User: The target is a bacterial pilin assembly protein, or possibly one domain of it: MNAKQFVENWVKLRSELLLSFMNAHEESEVAARIAALELTPKQHEQLRAILDSVLRDTMYTLLLGLDGAASIGGEQQTYTLHDESGNLISDCGELEAAAWEAFHGQDQAPEGD

The starting binder is a nanobody: QVQLQESGGGLVQAGGSLKLSCTASGLTFSKYSMGWFRQIARKKREFVASIFSFIYMTNYLDSVKGRFIISRDDAKNTLYLQMNSLKPEDTAVYYCAALESPYGSRNEERYDYWGQGTQVTVSS

Co-folded model of the target and the binder:
Amino acid sequence: MNAKQFVENWVKLRSELLLSFMNAHEESEVAARIAALELTPKQHEQLRAILDSVLRDTMYTLLLGLDGAASIGGEQQTYTLHDESGNLISDCGELEAAAWEAFHGQDQAPEGD
Amino acid sequence: QVQLQESGGGLVQAGGSLKLSCTASGLTFSKYSMGWFRQIARKKREFVASIFSFIYMTNYLDSVKGRFIISRDDAKNTLYLQMNSLKPEDTAVYYCAALESPYGSRNEERYDYWGQGTQVTVSS
């Protein structure tokens, strides 16, 4: 597993968590609290966008911390991350680059006409 | 007309301290993540430290961790670098850089604006 594949799994998790949070039929505390707000459809979509941004920002900064590209809780370390086969996932800023592309590459999408 | 102006460079003895400043104009400073880079003679420009606009997260080059402290004062549009326990190897031209993003980067190519640089010379 390389840095790109690792980050792609985090992108999948982002989508799964967002769907779970916004699904009124989920038994999670988050889904229950959102359902209790009885939001209009417009407000529901606005909340979805907010939570999506929260997930993006949180996951991106955690990946930076794992790559030694940011301090987490005031501490910065150069971690080494390996898969179970011993392949190095984090090296030479590869996680930072993959995370930037996956979480912020879409921010450069063309303006809609 | 974004302008970044570094100051505070000079000559200092090994083991000494120096504080660099970078004053920014022509931008909304709180929207920018800020970085310090240095150019050692005949070497590629290297990342030194960054401070994000997002919750002021910091990132340091391994060789300066624990010696250098990056900080920012958004009210004064000013970025700082406190350099302690200076070594001859820290001798370089230091550059201030600005990136319109919540997140700083170690990659110099992501930074949109650059200062002119200030010389720091550490004698043994």

Where do they meet?

Model: The site combines target helices, bearing Asp57, Tyr60, Thr61, Leu64, Asp67, Glu96 and Trp100, with loops that include Ala69, Ala70, Ser71, Gln76 and His104. The nanobody faces it with its CDR2 and CDR3 loops and some framework. Numbering is sequential along each chain and follows no antibody scheme. Every structure and outcome here is a prediction, with no binding measurements involved.

User: With the starting design as the baseline, what does tryptophan in place of Phe52 do? That CDR2 residue packs against the target's Leu64 and Ala70.

Model: The mutation is predicted to be tolerated, and the baseline stays. The larger ring also reaches target Thr61, but binder Phe54 and Met57 lose touch with that residue, so gains and losses may cancel.

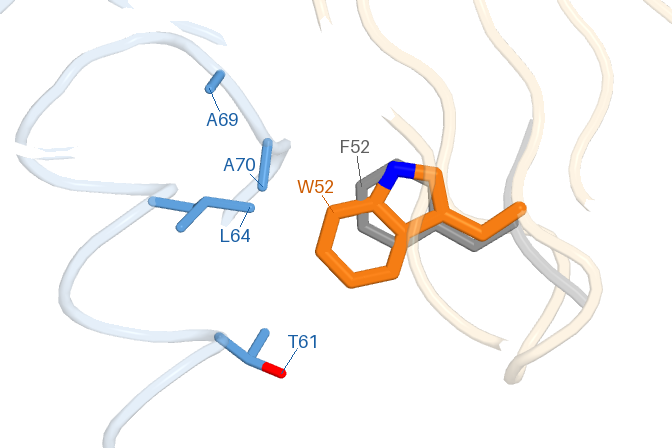
Tryptophan in place of Phe52 near target Thr61, Leu64 and Ala70, with the old side chain gray, the new one orange and target residues blue. Each close-up shows one of several predicted models, with close polar atoms joined by dashes; the description keeps to bonds found in a majority of the models.

User: In CDR3, Ser101 only grazes target Trp100. What about glycine in place of Ser101?

Model: The modelled interface is about as good as before. Glycine makes no steady contact, which suggests the serine contributes little in this design.

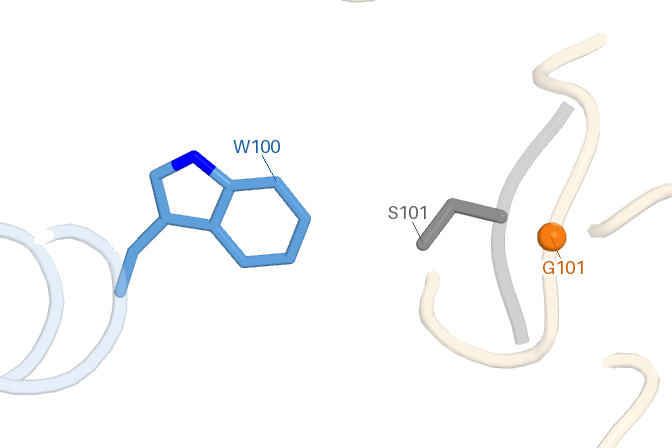
Glycine in place of Ser101, with target Trp100.

User: Consider threonine in place of Ser101, serine in place of Tyr103 and glycine in place of Arg110.

Model: Binder Tyr103 hydrogen-bonds to target Asp57 and lies against Tyr60, Thr61 and His104, while Arg110 rests on target Trp100, which Ser101 brushes. The combination is predicted to be severely damaging, with no reliable bound arrangement. Removing two large contacting side chains is a plausible cause, though no mutation is isolated.

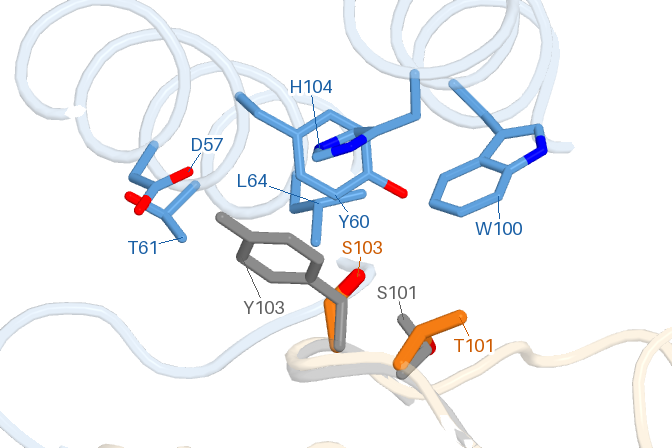
Serine in place of Tyr103 and threonine in place of Ser101, overlaid on the baseline's pose near target Asp57, Tyr60, Trp100 and His104.

User: And isoleucine in place of Phe52, phenylalanine in place of Tyr103 and serine in place of Arg106?

Model: Besides the Phe52 and Tyr103 contacts already described, this involves CDR3's Arg106, which forms salt bridges with target Asp67 and Glu96 and packs on Ala69. The variant is expected to be a far weaker binder, and its placement is uncertain. It gives up a ring, a hydroxyl and a positive charge together, and any of these could matter.

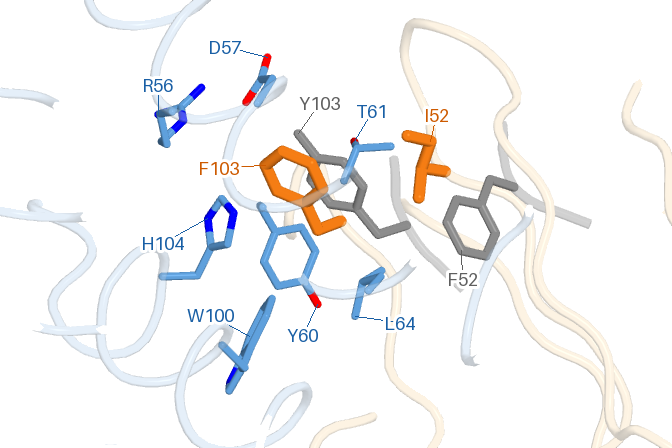
Phenylalanine in place of Tyr103 and isoleucine in place of Phe52, near target Asp57, Tyr60, Thr61 and Leu64.

User: CDR2's Met57 leans on target Thr61. How does asparagine in place of Met57 fare?

Model: The modelled interface improves, and this becomes the baseline. Asparagine packs against target Ser71 and hydrogen-bonds to its backbone. A small amide probably suits that exposed loop backbone well enough to offset some losses: binder Phe54 and Tyr103 stop packing on target Thr61, and binder Thr58 loses a bond to Ser71.

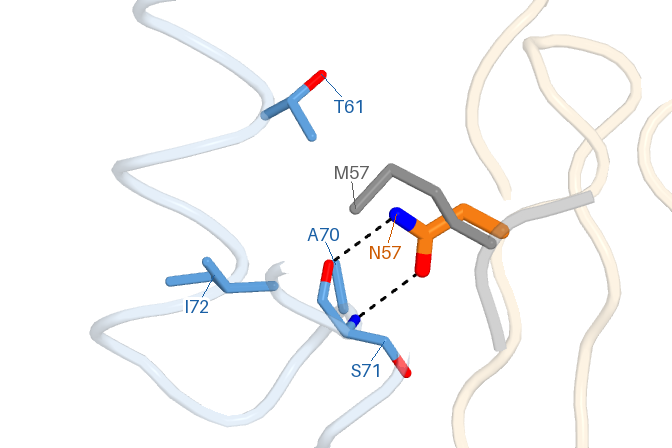
Asparagine in place of Met57, with target Thr61, Ala70 and Ser71.

User: What about phenylalanine in place of Arg106? Alongside its salt bridges, the arginine now bonds to the backbone of target Asp67.

Model: This is predicted to be damaging, so it is dropped. The ring still touches target Ala69 but cannot pair with Asp67 or Glu96, which likely explains the decline.

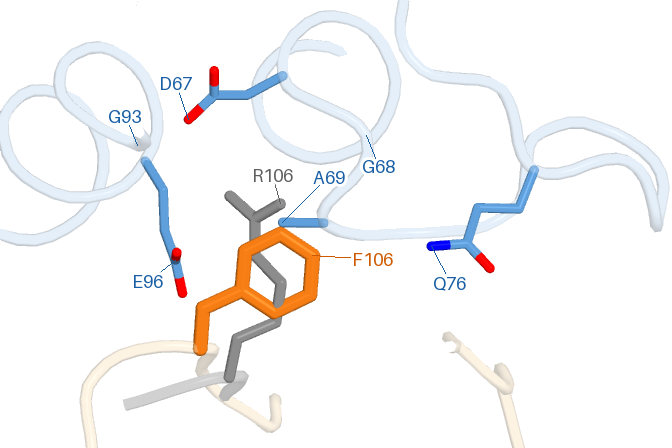
Phenylalanine in place of Arg106, with target Asp67, Ala69 and Glu96.

User: CDR2's Asn59 hydrogen-bonds to target Gln76 and the backbone of Ala69, and packs on Ala69 too. What happens with glycine in place of Asn59?

Model: Little changes in the prediction, and the baseline holds. Glycine scarcely meets target Ala69, Ala70 and Gln76, so the asparagine's bonds seem to add little, perhaps because water would serve those groups equally well.

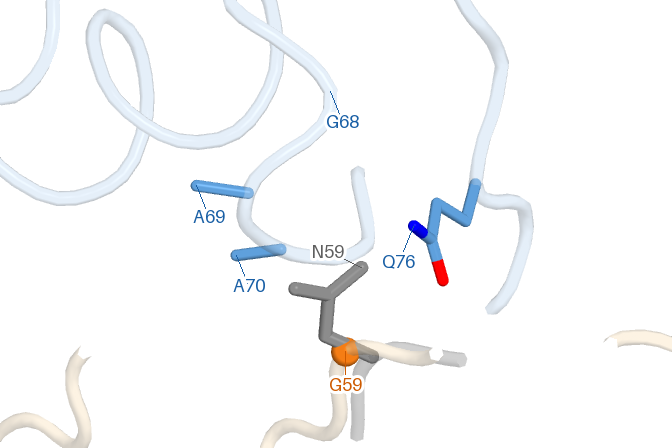
Glycine in place of Asn59, with target Ala69, Ala70 and Gln76.

User: And tyrosine in place of Asn57, the residue bonded to target Ser71?

Model: The modelled interface deteriorates sharply, leaving no dependable pose. Since both methionine and asparagine fit here, the bulky, rigid ring may crowd the target loop.

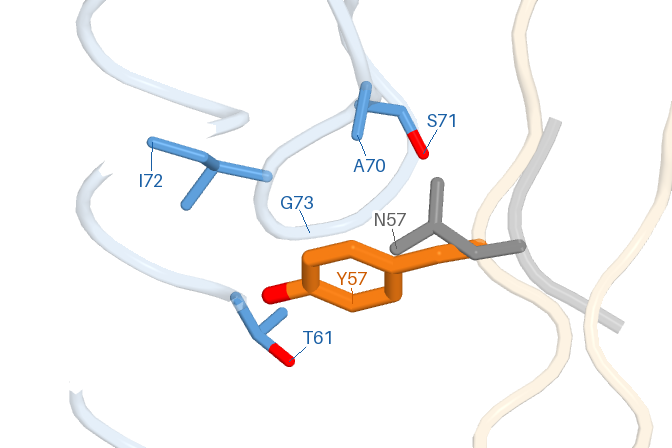
Tyrosine in place of Asn57, with target Thr61, Ala70, Ser71 and Ile72.

User: CDR3's Glu100 has no steady target contact. What does leucine in place of Glu100 do?

Model: It is predicted to be tolerated, without displacing the baseline. Leucine finds no lasting partner either, so the charge seems unimportant.

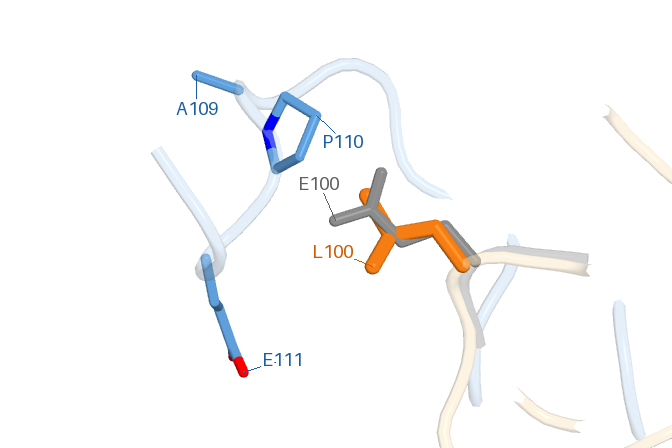
Leucine in place of Glu100, with target Ala109, Pro110 and Glu111.

User: How about valine in place of Phe52, against target Leu64 and Ala70?

Model: A much weaker binder is expected, with no trustworthy placement. Valine is hydrophobic but probably too short to fill the space that phenylalanine or tryptophan occupies. That also casts suspicion on the earlier isoleucine.

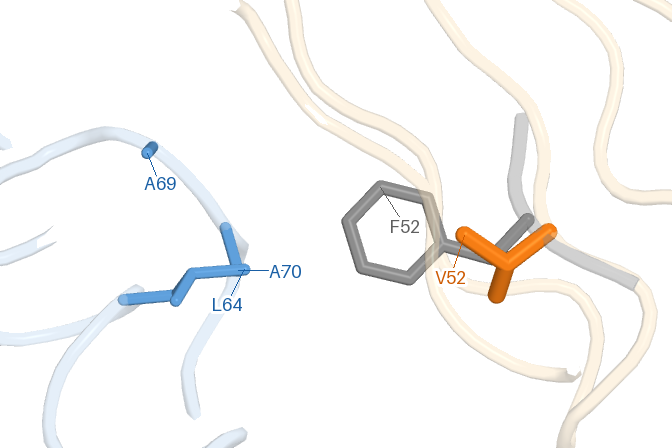
Valine in place of Phe52, with target Leu64, Ala69 and Ala70.

User: What about tyrosine in place of Asp112, a CDR3 residue without steady contacts?

Model: The modelled interface neither improves nor deteriorates appreciably. Tyrosine also fails to engage the target, and the baseline is unchanged.

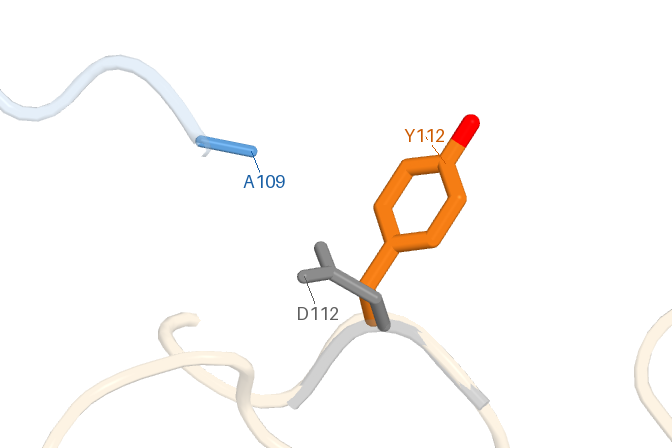
Tyrosine in place of Asp112, with target Ala109.

User: And phenylalanine in place of Glu100, the unengaged CDR3 glutamate?

Model: Predicted binding stays about level, so glutamate remains. The ring makes no steady contact, suggesting there is little within reach to pack against.

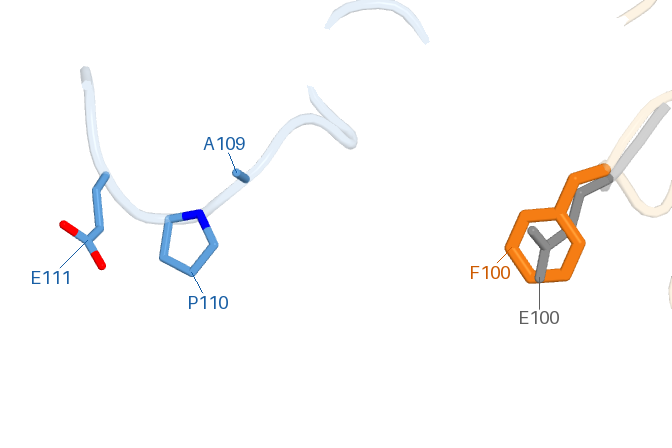
Phenylalanine in place of Glu100, with target Ala109, Pro110 and Glu111.

User: Take tyrosine in place of Phe54, aspartate in place of Glu100 and leucine in place of Arg106.

Model: CDR2's Phe54 skims target Asp57 and Thr61, binder Glu100 is unengaged, and Arg106 holds target Asp67 and Glu96. Together the mutations are predicted to be damaging. The tyrosine and aspartate behave like their predecessors, while leucine keeps only the contact with target Ala69. Lost salt bridges are the likeliest cause, as with phenylalanine there, although this variant cannot separate the effects.

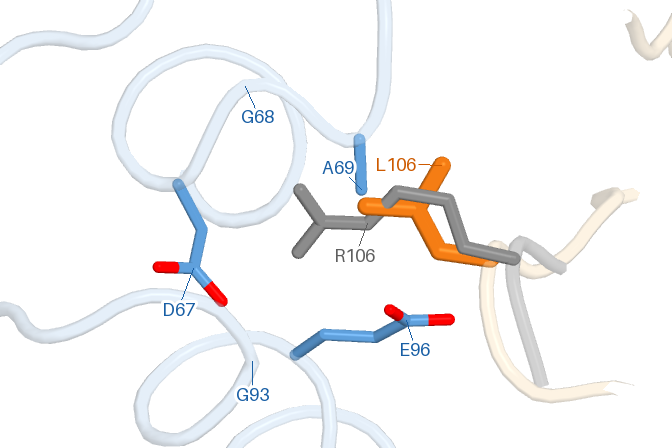
Leucine in place of Arg106, with target Asp67, Ala69 and Glu96.

User: What about tryptophan in place of Phe52, isoleucine in place of Asn59 and histidine in place of Arg110?

Model: Going in, Phe52 touches target Leu64 and Ala70, Asn59 bonds to Ala69 and Gln76, and Arg110 lies on Trp100. This variant is expected to be a far stronger binder and becomes the baseline.

Trp52 adds target Thr61, Ile59 packs across Ala69, Ala70 and Gln76, and His110 stays on Trp100. Binder Ser101 also gains a hydrogen bond to target His104. Isoleucine plausibly suits the nonpolar alanines, but no single mutation can take the credit, and tryptophan alone makes little difference in the starting design.

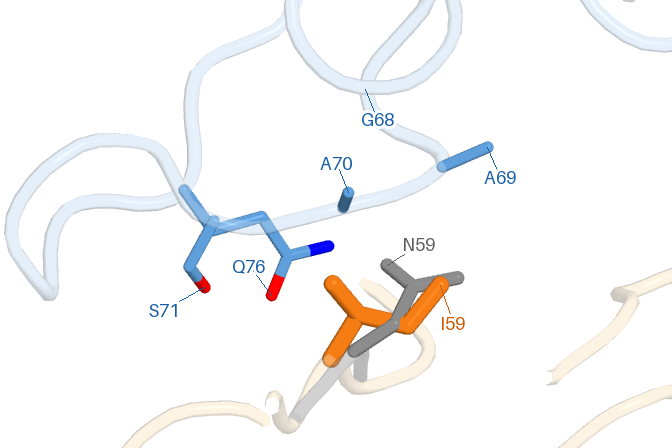
Isoleucine in place of Asn59, with target Ala69, Ala70 and Gln76.

User: With His110 against target Trp100, what does proline in place of His110 do?

Model: The modelled interface deteriorates. Proline loses the tryptophan, and binder Ser101 loses its bond to target His104. Short reach and a constrained backbone could both contribute.

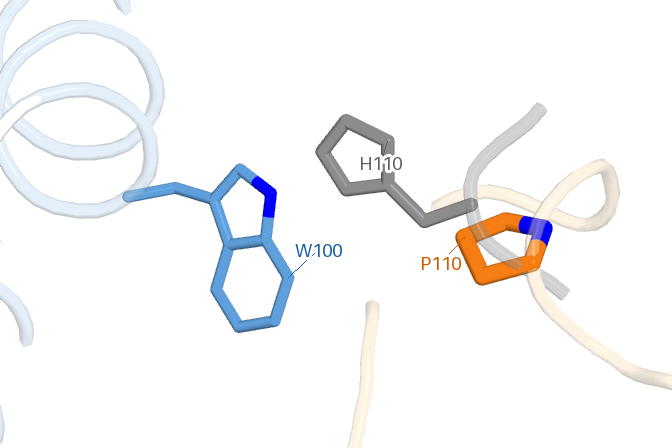
Proline in place of His110, with target Trp100.

User: Binder Phe54 now packs on target Asp57. What about leucine in place of Phe54?

Model: Leucine is predicted to be tolerated but is not carried forward. It keeps that contact, so a ring appears unnecessary here.

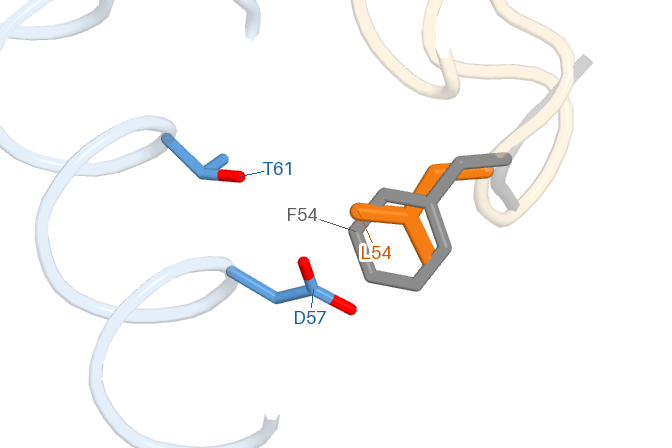
Leucine in place of Phe54, with target Asp57 and Thr61.

User: And tyrosine in place of His110, next to target Trp100?

Model: Expect a weaker binder than the baseline. Tyrosine still packs on the tryptophan, and binder Ser105 even gains a hydrogen bond to target Glu96, so the contacts do not explain the result.

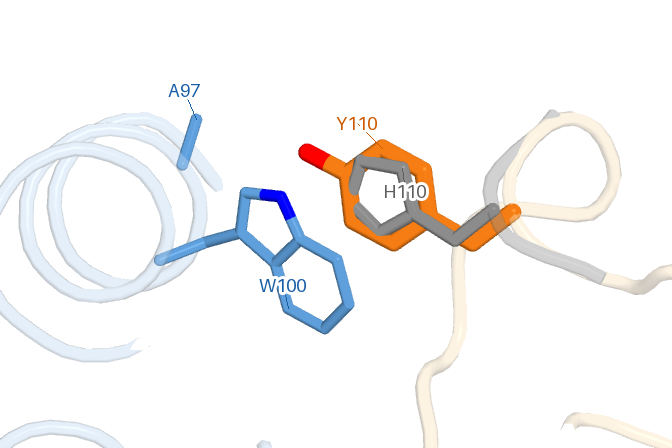
Tyrosine in place of His110, with target Ala97 and Trp100.

User: Binder Tyr103 bonds to target Asp57 and packs against it, Tyr60 and His104. What happens with tryptophan in place of Tyr103?

Model: The mutation is predicted to be advantageous and joins the baseline. Tryptophan retains that packing, extends to target Arg56 and hydrogen-bonds to Thr61 instead of Asp57, while binder Phe54 loses its contact with Asp57. The broader ring probably covers the helix better while still offering a hydrogen-bond donor.

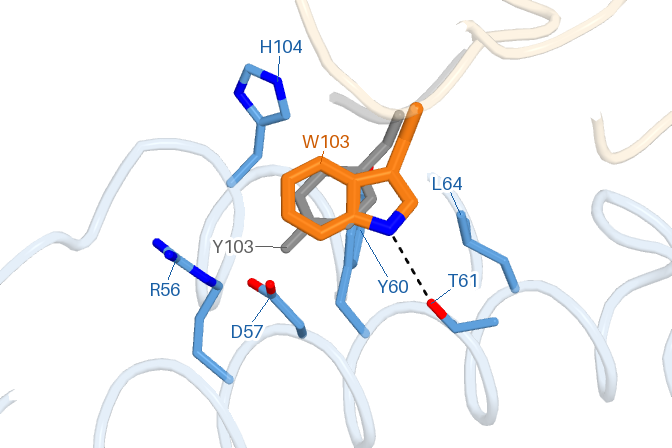
Tryptophan in place of Tyr103, with target Arg56, Asp57, Tyr60, Thr61 and His104.

User: What about aspartate in place of Ser101, which bonds to target His104?

Model: The modelled interface deteriorates, and serine stays. Aspartate keeps the bond and packs on the histidine, but binder Leu99 loses target Trp100, and Trp103 loses target Arg56. The larger, charged side chain may nudge CDR3 out of position.

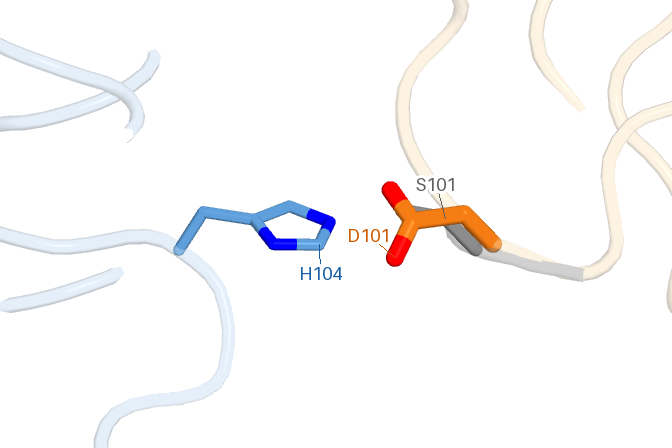
Aspartate in place of Ser101, with target His104.

User: Which design is best overall?

Model: The one carrying Trp52, Asn57, Ile59, Trp103 and His110. Its interface is confidently modelled, and it is expected to be a far stronger binder than the start: QVQLQESGGGLVQAGGSLKLSCTASGLTFSKYSMGWFRQIARKKREFVASIWSFIYNTIYLDSVKGRFIISRDDAKNTLYLQMNSLKPEDTAVYYCAALESPWGSRNEEHYDYWGQGTQVTVSS

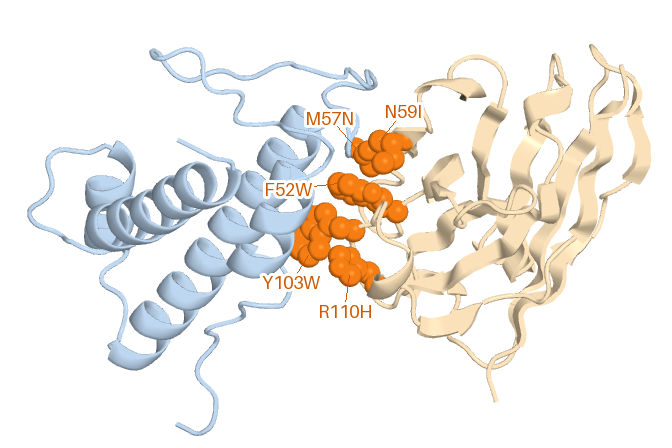
The final complex, with the target pale blue, the binder pale orange and side chains that differ from the start as orange spheres.

User: So what does this target want from a binder?

Model: The predictions favor a large aromatic at binder position 52, against target Leu64 and Ala70, and tryptophan at 103, across target Arg56, Asp57, Tyr60 and Thr61. They favor arginine at 106 for the acidic Asp67 and Glu96, and asparagine at 57 for the backbone of Ser71. Isoleucine at 59 and histidine at 110 belong to the best combination, though their individual gains are unresolved. Binder Thr58, Tyr60 and Lys65 supply further hydrogen bonds to the target's loop, while positions 54, 100 and 112 look permissive.

At the binder's contact positions, the predictions argue against a small branched residue at 52, tyrosine at 57, aspartate at 101, uncharged replacements at 106, and proline or tyrosine at 110.